Researcher: The target is a bacterial thioesterase: MARVTLDLPEQFIYTHTINVRMTDLNTGKHVGNDQMISLLSEARYRFFCHIGFDQFDTDKQSIVVTDLVATYKTESFAQDDLQFEVGLMDFNKYGADLIFRVSKQPGGQLVVLAKQGFVFFDHQSHAIMPVPTAFREQFADLA

The starting minibinder is: GNAKLLEASLKSSGGMVTLYFVFEDEDGDRIVLVRYNVQTEDPEYKEFMRETLEKFLELVEELR

Co-folded model of the target and the binder:
Amino acid sequence: MARVTLDLPEQFIYTHTINVRMTDLNTGKHVGNDQMISLLSEARYRFFCHIGFDQFDTDKQSIVVTDLVATYKTESFAQDDLQFEVGLMDFNKYGADLIFRVSKQPGGQLVVLAKQGFVFFDHQSHAIMPVPTAFREQFADLA
Amino acid sequence: GNAKLLEASLKSSGGMVTLYFVFEDEDGDRIVLVRYNVQTEDPEYKEFMRETLEKFLELVEELR
């Protein structure tokens, strides 16, 4: 039987904790597939804010998610504290992959490993664009 | 592979095709794969999207 193994970055460069709300649950009273994808989007937003990239500035540049691969190890429930460790890897001409390691706190029980590809988008030209020079320089040691 | 396919869907809206797959692996763990394939007429971006879509579909096929 096949399985997916995600390569991890040498280090995670950002951490954020989200307390699971009842509104983050599916009808089975746990965090479902769609709800986890939404929580990953929150962690992504916070990561980009942390590094000084405003992905909501429609007059400049933003990112576009291209794909996601996620392996779910453990169910999550209301009031769980989930730690999201965020890393960057696999840079290409247009973007990179975000890697997420999601674990319960306390105890560190693994919940999800996820890899999410993204590209940069230029709102003035209305097209995808190469990784901005400033971004590539900021993370040159990772590339 | 022999991962168990639990869900598969395709949605097309606003110039984007979303592919969604859920598998169960041999350990009983859930694997979710999503592709947000934005259609474009830019030749260089179109080639990039084709290449990354092929890699995505290869992974899906390896699980099937």

Modeller: All structures here are computed rather than measured, as is every judgement that binding rises, falls or holds.

Researcher: Give a verdict on N2->Q/E44->T: tighter, looser, or same binding? Binder loop residue N2 grazes target M1 and A2, while E44, on the helix, forms a salt bridge with target K93 and a hydrogen bond with Y94.

Modeller: Far looser, by prediction, with no reliable bound arrangement. Threonine lacks glutamate's charge and favors helices less, which may matter, but the two replacements cannot be separated.

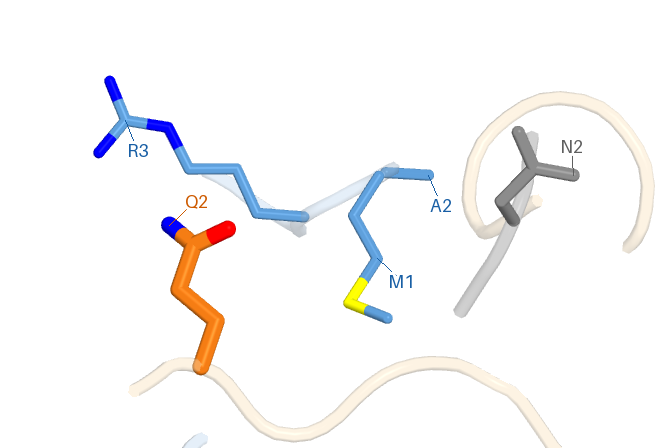
N2->Q overlaid on the baseline pose near target M1, A2 and R3, with the old side chain gray, the new one orange and target residues blue. Only one of the repeated predictions is pictured each time, with dashes for its possible hydrogen bonds; the description keeps to bonds found in a majority of the models.

Researcher: Tighter or looser binding after E44->P alone, at that same site beside target K93 and Y94?

Modeller: Much looser in the model, again without a trustworthy pose. Proline offers neither an acid group nor a backbone NH, so it may disturb both the contacts and the helix.

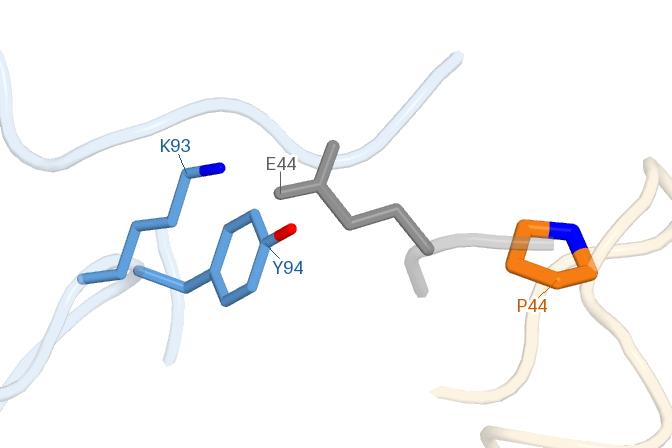
E44->P overlaid on the baseline pose near target K93 and Y94.

Researcher: Does F56->Q cost us anything in binding? This helix residue only brushes target D67 and L68.

Modeller: Yes, predicted binding is lost. Glutamine brushes the same residues, and binder E44 loses its hydrogen bond to target Y94. F56's hydrophobic bulk may support the binder's own fold.

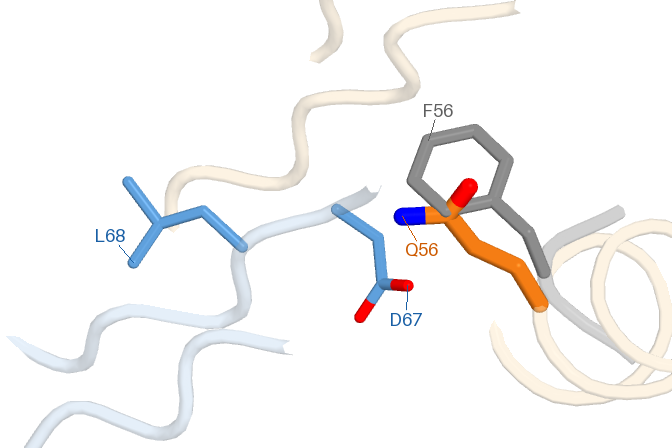
F56->Q beside target D67 and L68.

Researcher: Is N2->Y/F48->R tolerated without loss of affinity? N2 has only its light contacts, while helix residue F48 rests against target N92, Y94 and V119.

Modeller: Yes, with predicted affinity about unchanged. Tyrosine lies against target M1 and A2. Arginine loses V119 but keeps the other two and hydrogen-bonds to N92, so gains may offset losses. We keep the starting baseline.

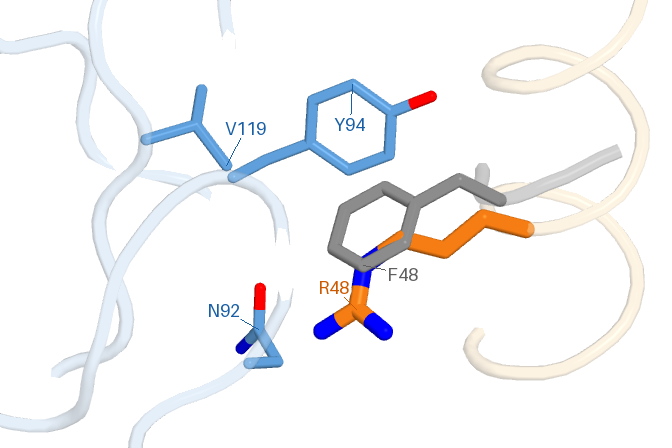
F48->R beside target N92, Y94 and V119.

Researcher: How does D25->P/L33->M affect recognition of the target? D25, on the binder's second strand, contacts target R3; L33, on the third, meets V69.

Modeller: Predicted recognition looks essentially the same. Proline makes no lasting target contact, while methionine still covers V69, plausibly because it is similarly hydrophobic.

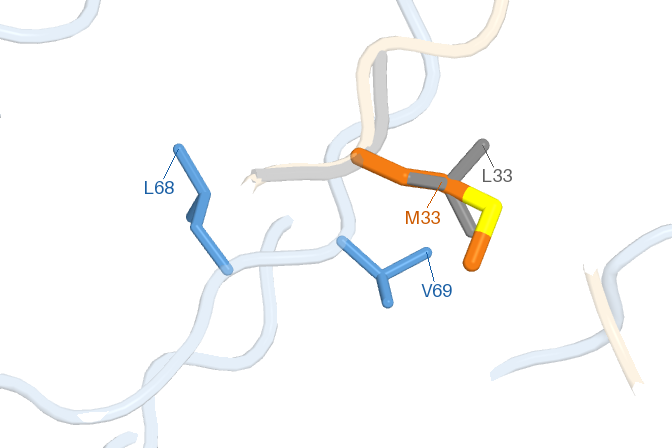
L33->M beside target L68 and V69.

Researcher: Your verdict on D25->V/R30->I? Besides D25's contact with target R3, binder R30 hydrogen-bonds to target N33, forms a salt bridge with E75, and meets Y72 through both packing and a backbone hydrogen bond.

Modeller: About the same, as modelled. Valine leaves R3, and isoleucine retains only the Y72 interactions. That suggests arginine's polar side-chain contacts are dispensable.

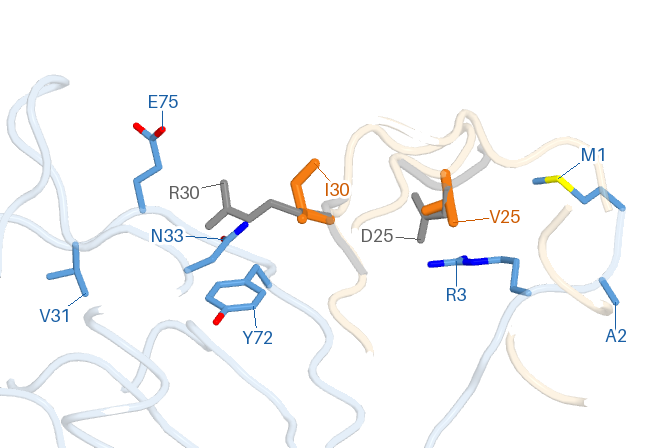
D25->V/R30->I with target R3, N33, Y72 and E75.

Researcher: Tighter or looser after F56->A/E62->F? F56 skims target D67 and L68, and E62, near the helix's end, skims A2.

Modeller: Looser, the prediction says. Alanine has no regular target contact, phenylalanine just reaches M1 and R3, and binder R35 loses its salt bridge to target D67. Lost bulk at 56 would fit the glutamine result, though E62->F may contribute.

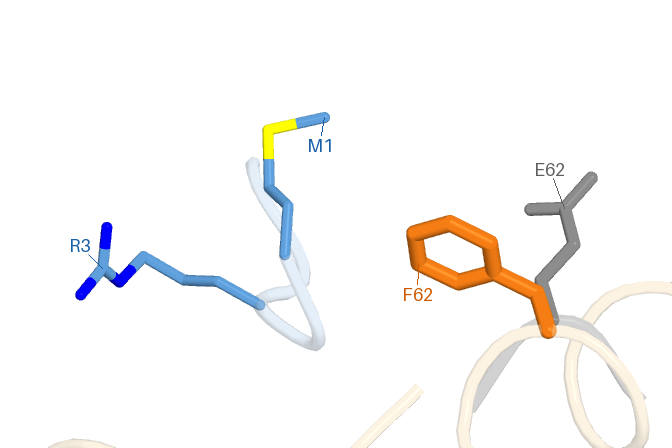
E62->F beside target M1 and R3.

Researcher: Does V22->T cost us anything? This second-strand valine makes only slight contact with target N33.

Modeller: Yes, predicted binding falls sharply, and no dependable pose emerges. That faint contact doesn't explain it. Threonine is similar in shape, so perhaps its hydroxyl disrupts a hydrophobic spot within the binder.

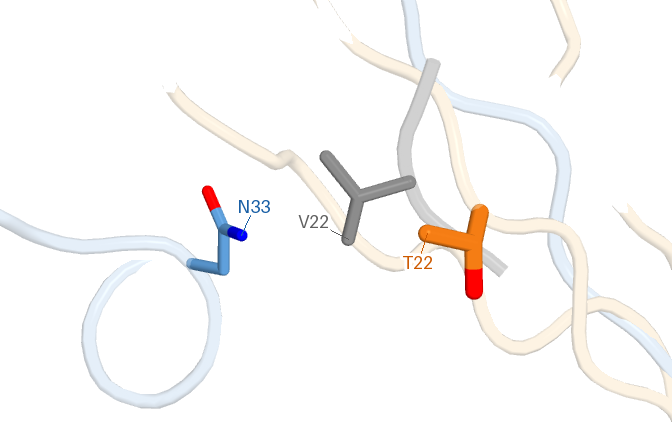
V22->T overlaid on the baseline pose near target N33.

Researcher: Is Y45->K tolerated? The binder's helix sets this tyrosine against target I128.

Modeller: No, predicted affinity drops greatly, and the model cannot place the binder reliably. A flexible, charged lysine is probably a poor substitute for a ring on this hydrophobic patch.

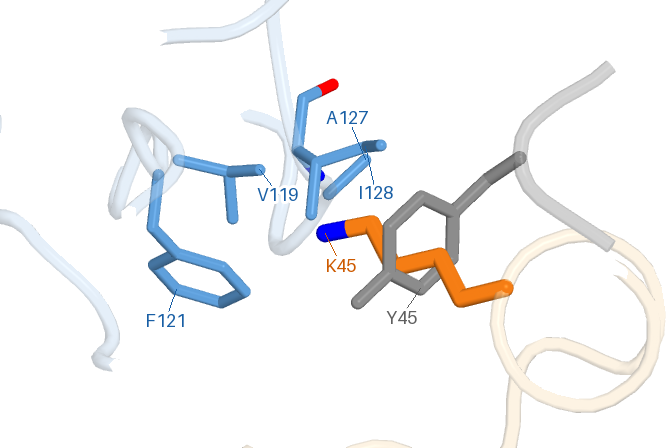
Y45->K overlaid on the baseline pose near target V119, F121, A127 and I128.

Researcher: What does R30->M/F56->M do to recognition? R30 engages target N33, Y72 and E75, and F56 lies at the fringe of D67 and L68.

Modeller: Recognition is predicted to hold. M30 sits against target N33 and Y72 and keeps the backbone bond, while M56 grazes D67, L68 and V69. Unlike glutamine or alanine, methionine may supply enough hydrophobic bulk at 56.

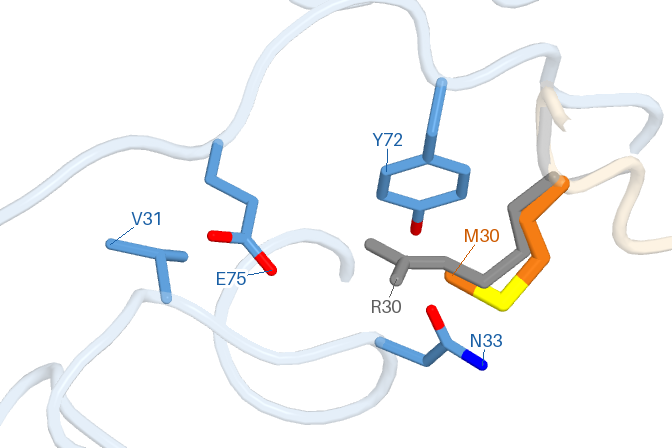
R30->M beside target V31, N33, Y72 and E75.

Researcher: Give a verdict on Y20->K. This second-strand tyrosine hydrogen-bonds to target N33.

Modeller: The same, by prediction. Lysine forms a salt bridge with target D34 instead, while binder R30 loses its hydrogen bond to N33. The polar trade appears roughly even.

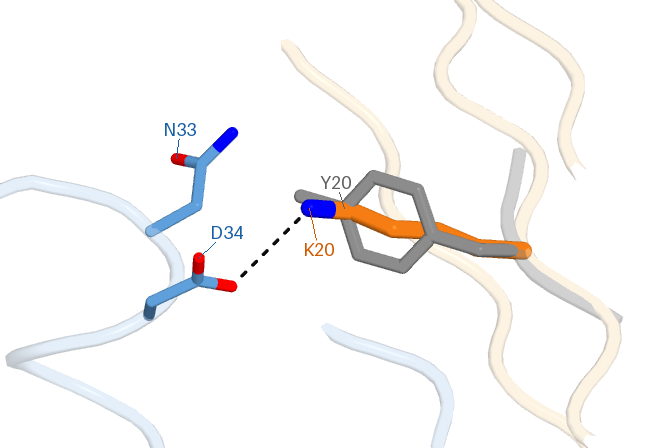
Y20->K beside target N33 and D34.

Researcher: Tighter or looser after R30->N, replacing the arginine that meets target N33, Y72 and E75?

Modeller: Tighter in the model, so this design becomes the baseline. Asparagine keeps only the packing and backbone bond with Y72. Isoleucine kept those too, in a design that gained nothing, so the contacts don't explain the improvement.

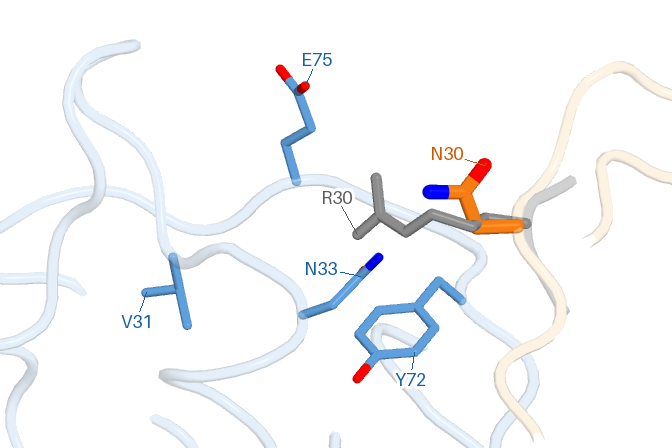
R30->N beside target V31, N33, Y72 and E75.

Researcher: Does Y45->W cost anything where the tyrosine meets target I128?

Modeller: No cost; predicted binding holds. Tryptophan extends over target F121 and A127 as well, without a clear benefit. Together with the lysine result, this suggests the site favors an aromatic ring. The baseline keeps tyrosine.

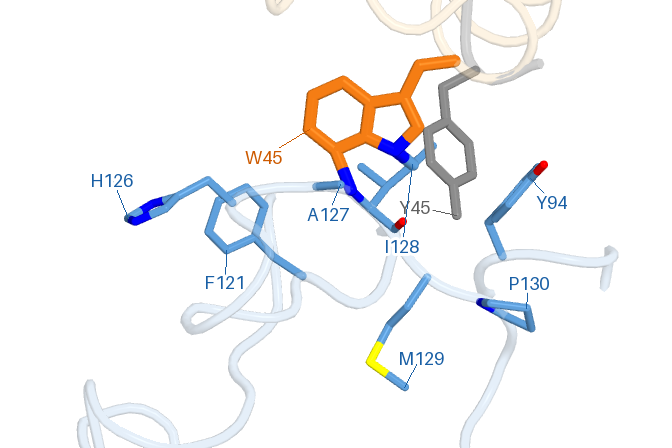
Y45->W among target residues including F121, A127 and I128.

Researcher: Is L59->T tolerated? In the current baseline, this helix leucine leans on target V69.

Modeller: Yes, computed affinity is about unchanged. Threonine leaves V69 and just reaches target V4, and binder E26 loses contact with target R3. These contacts seem to contribute little.

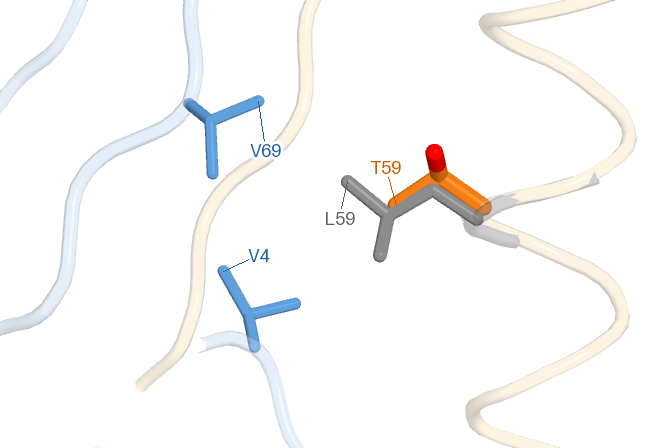
L59->T with target V4 and V69.

Researcher: How does V38->T affect recognition? This third-strand valine makes only glancing contact with target V64.

Modeller: Predicted recognition suffers, and the binder shifts. Threonine has no consistent target contact. Binder D29 takes over the backbone bond to target Y72 from N30, and D27 takes over D29's salt bridge with target K73. Valine may help keep the paired strands aligned.

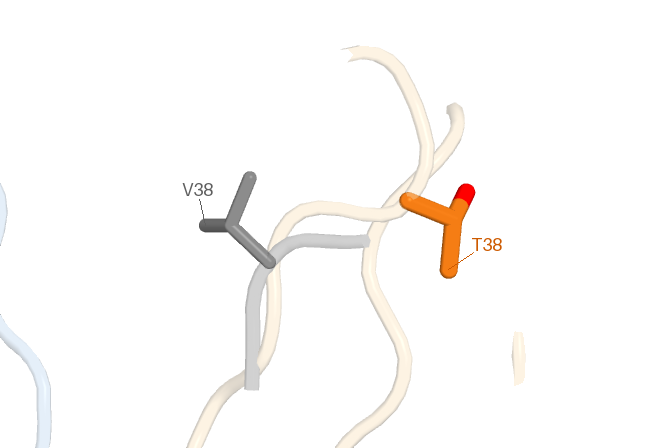
V38->T with the old binder overlaid on the new pose, and no target residue near enough to draw.

Researcher: Your verdict on R35->A/E44->D? Third-strand R35 forms a salt bridge with target D67, and E44 now has just its hydrogen bond to target Y94.

Modeller: Tighter, by prediction, and both replacements enter the baseline. Alanine grazes target T66 and D67, while aspartate nestles against Y94 and I128. Binder Y36 and T52 gain contact with target D67, and M49 with T66, though L59 leaves V69. Shorter side chains may let the surfaces settle closer, and aspartate keeps the charge that threonine and proline lacked. Neither replacement can be credited alone.

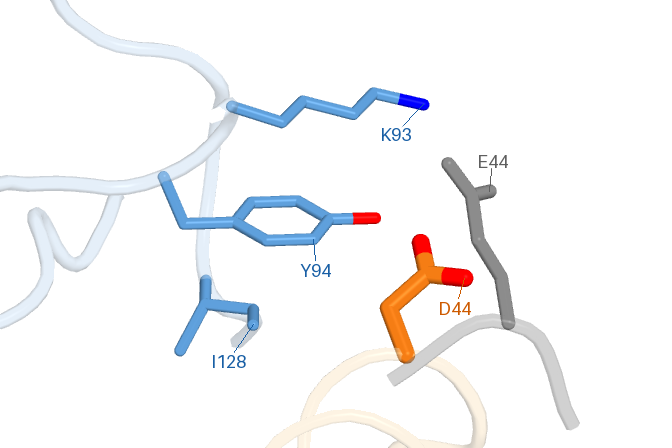
E44->D beside target K93, Y94 and I128.

Researcher: Tighter or looser after N30->H? The asparagine contacts target Y72 and bonds to its backbone.

Modeller: Neither, really, in the prediction. Histidine preserves both interactions, presumably because the backbone bond needs no particular side chain. Binder Y20 gains a hydrogen bond to target D34, while some contacts with A2 and R3 disappear.

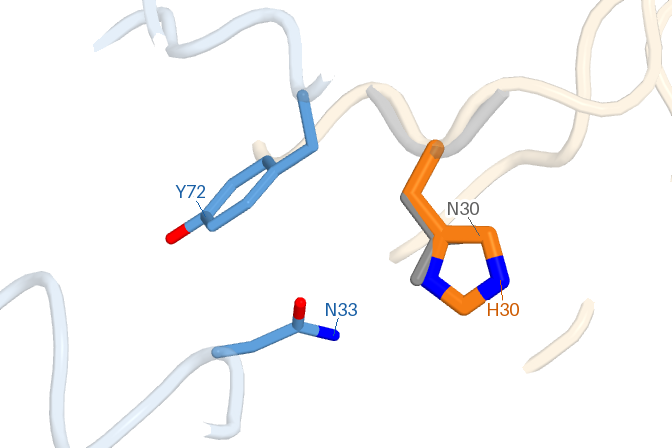
N30->H beside target N33 and Y72.

Researcher: Does I31->A/L63->V cost us anything? I31 on the third strand and L63 at the helix's end both press against target R3 and V4.

Modeller: Yes, a large predicted loss. Alanine retains only V4, and valine merely skims A2. Binder D25, E26 and E62 also lose their contacts with the target's N-terminal segment. Shrinking both side chains probably removes that segment's hydrophobic seat, though their individual shares are unknown.

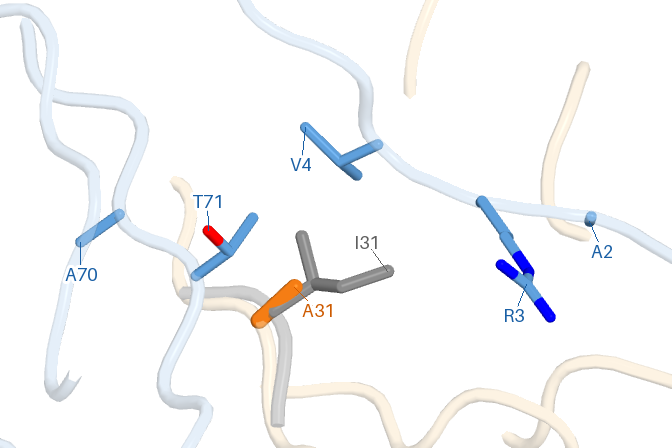
I31->A with target A2, R3, V4, A70 and T71.

Researcher: Is E26->D tolerated? This binder loop residue lies against target A2.

Modeller: Yes, predicted affinity stays about level. Residue 26 now makes a backbone hydrogen bond with target A2, while binder E62 loses one with M1, apparently an even exchange. The baseline stays.

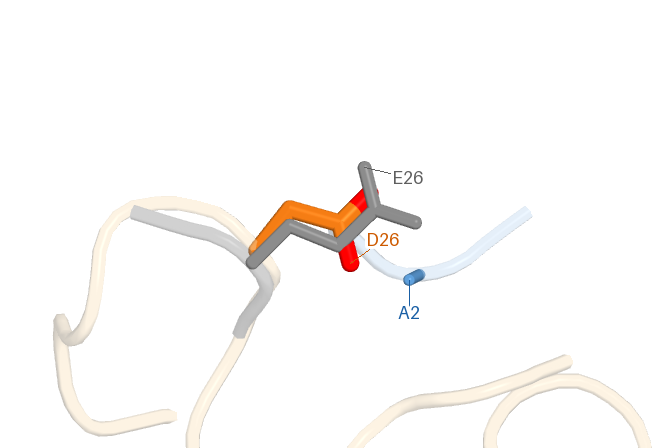
E26->D beside target A2.

Researcher: Which design is best overall?

Modeller: The one carrying R30->N/R35->A/E44->D, predicted to bind far better than the start, with a confidently modelled interface: GNAKLLEASLKSSGGMVTLYFVFEDEDGDNIVLVAYNVQTEDPDYKEFMRETLEKFLELVEELR

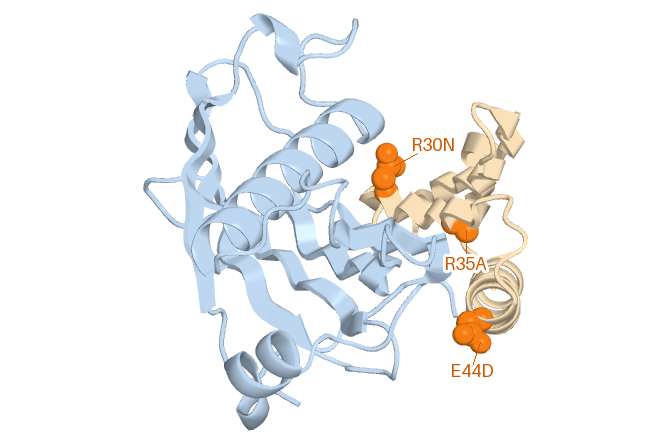
The final complex, with the target pale blue, the binder pale orange and side chains that differ from the start as orange spheres.

Researcher: What does this target want from a binder?

Modeller: The predictions favor a strand paired with target T66, L68, A70 and Y72 through the backbones of binder Y36, V34, V32 and N30. Asparagine does best at 30, with histidine comparable, and leucine or methionine at 33 covers target V69. Large hydrophobic side chains at binder 31 and 63 suit target R3 and V4.

On the helix, they favor an aromatic residue at 45 against target I128, phenylalanine or possibly arginine at 48 against N92 and Y94, and an acid at 44, best seen as aspartate combined with alanine at 35. The salt bridges to target E75 and D67 appear dispensable.

They argue against proline at binder 44, lysine at 45, and shrinking 31 and 63 together. They also favor keeping valine rather than threonine at 22 and 38, and hydrophobic bulk at 56, even though those residues scarcely meet the target.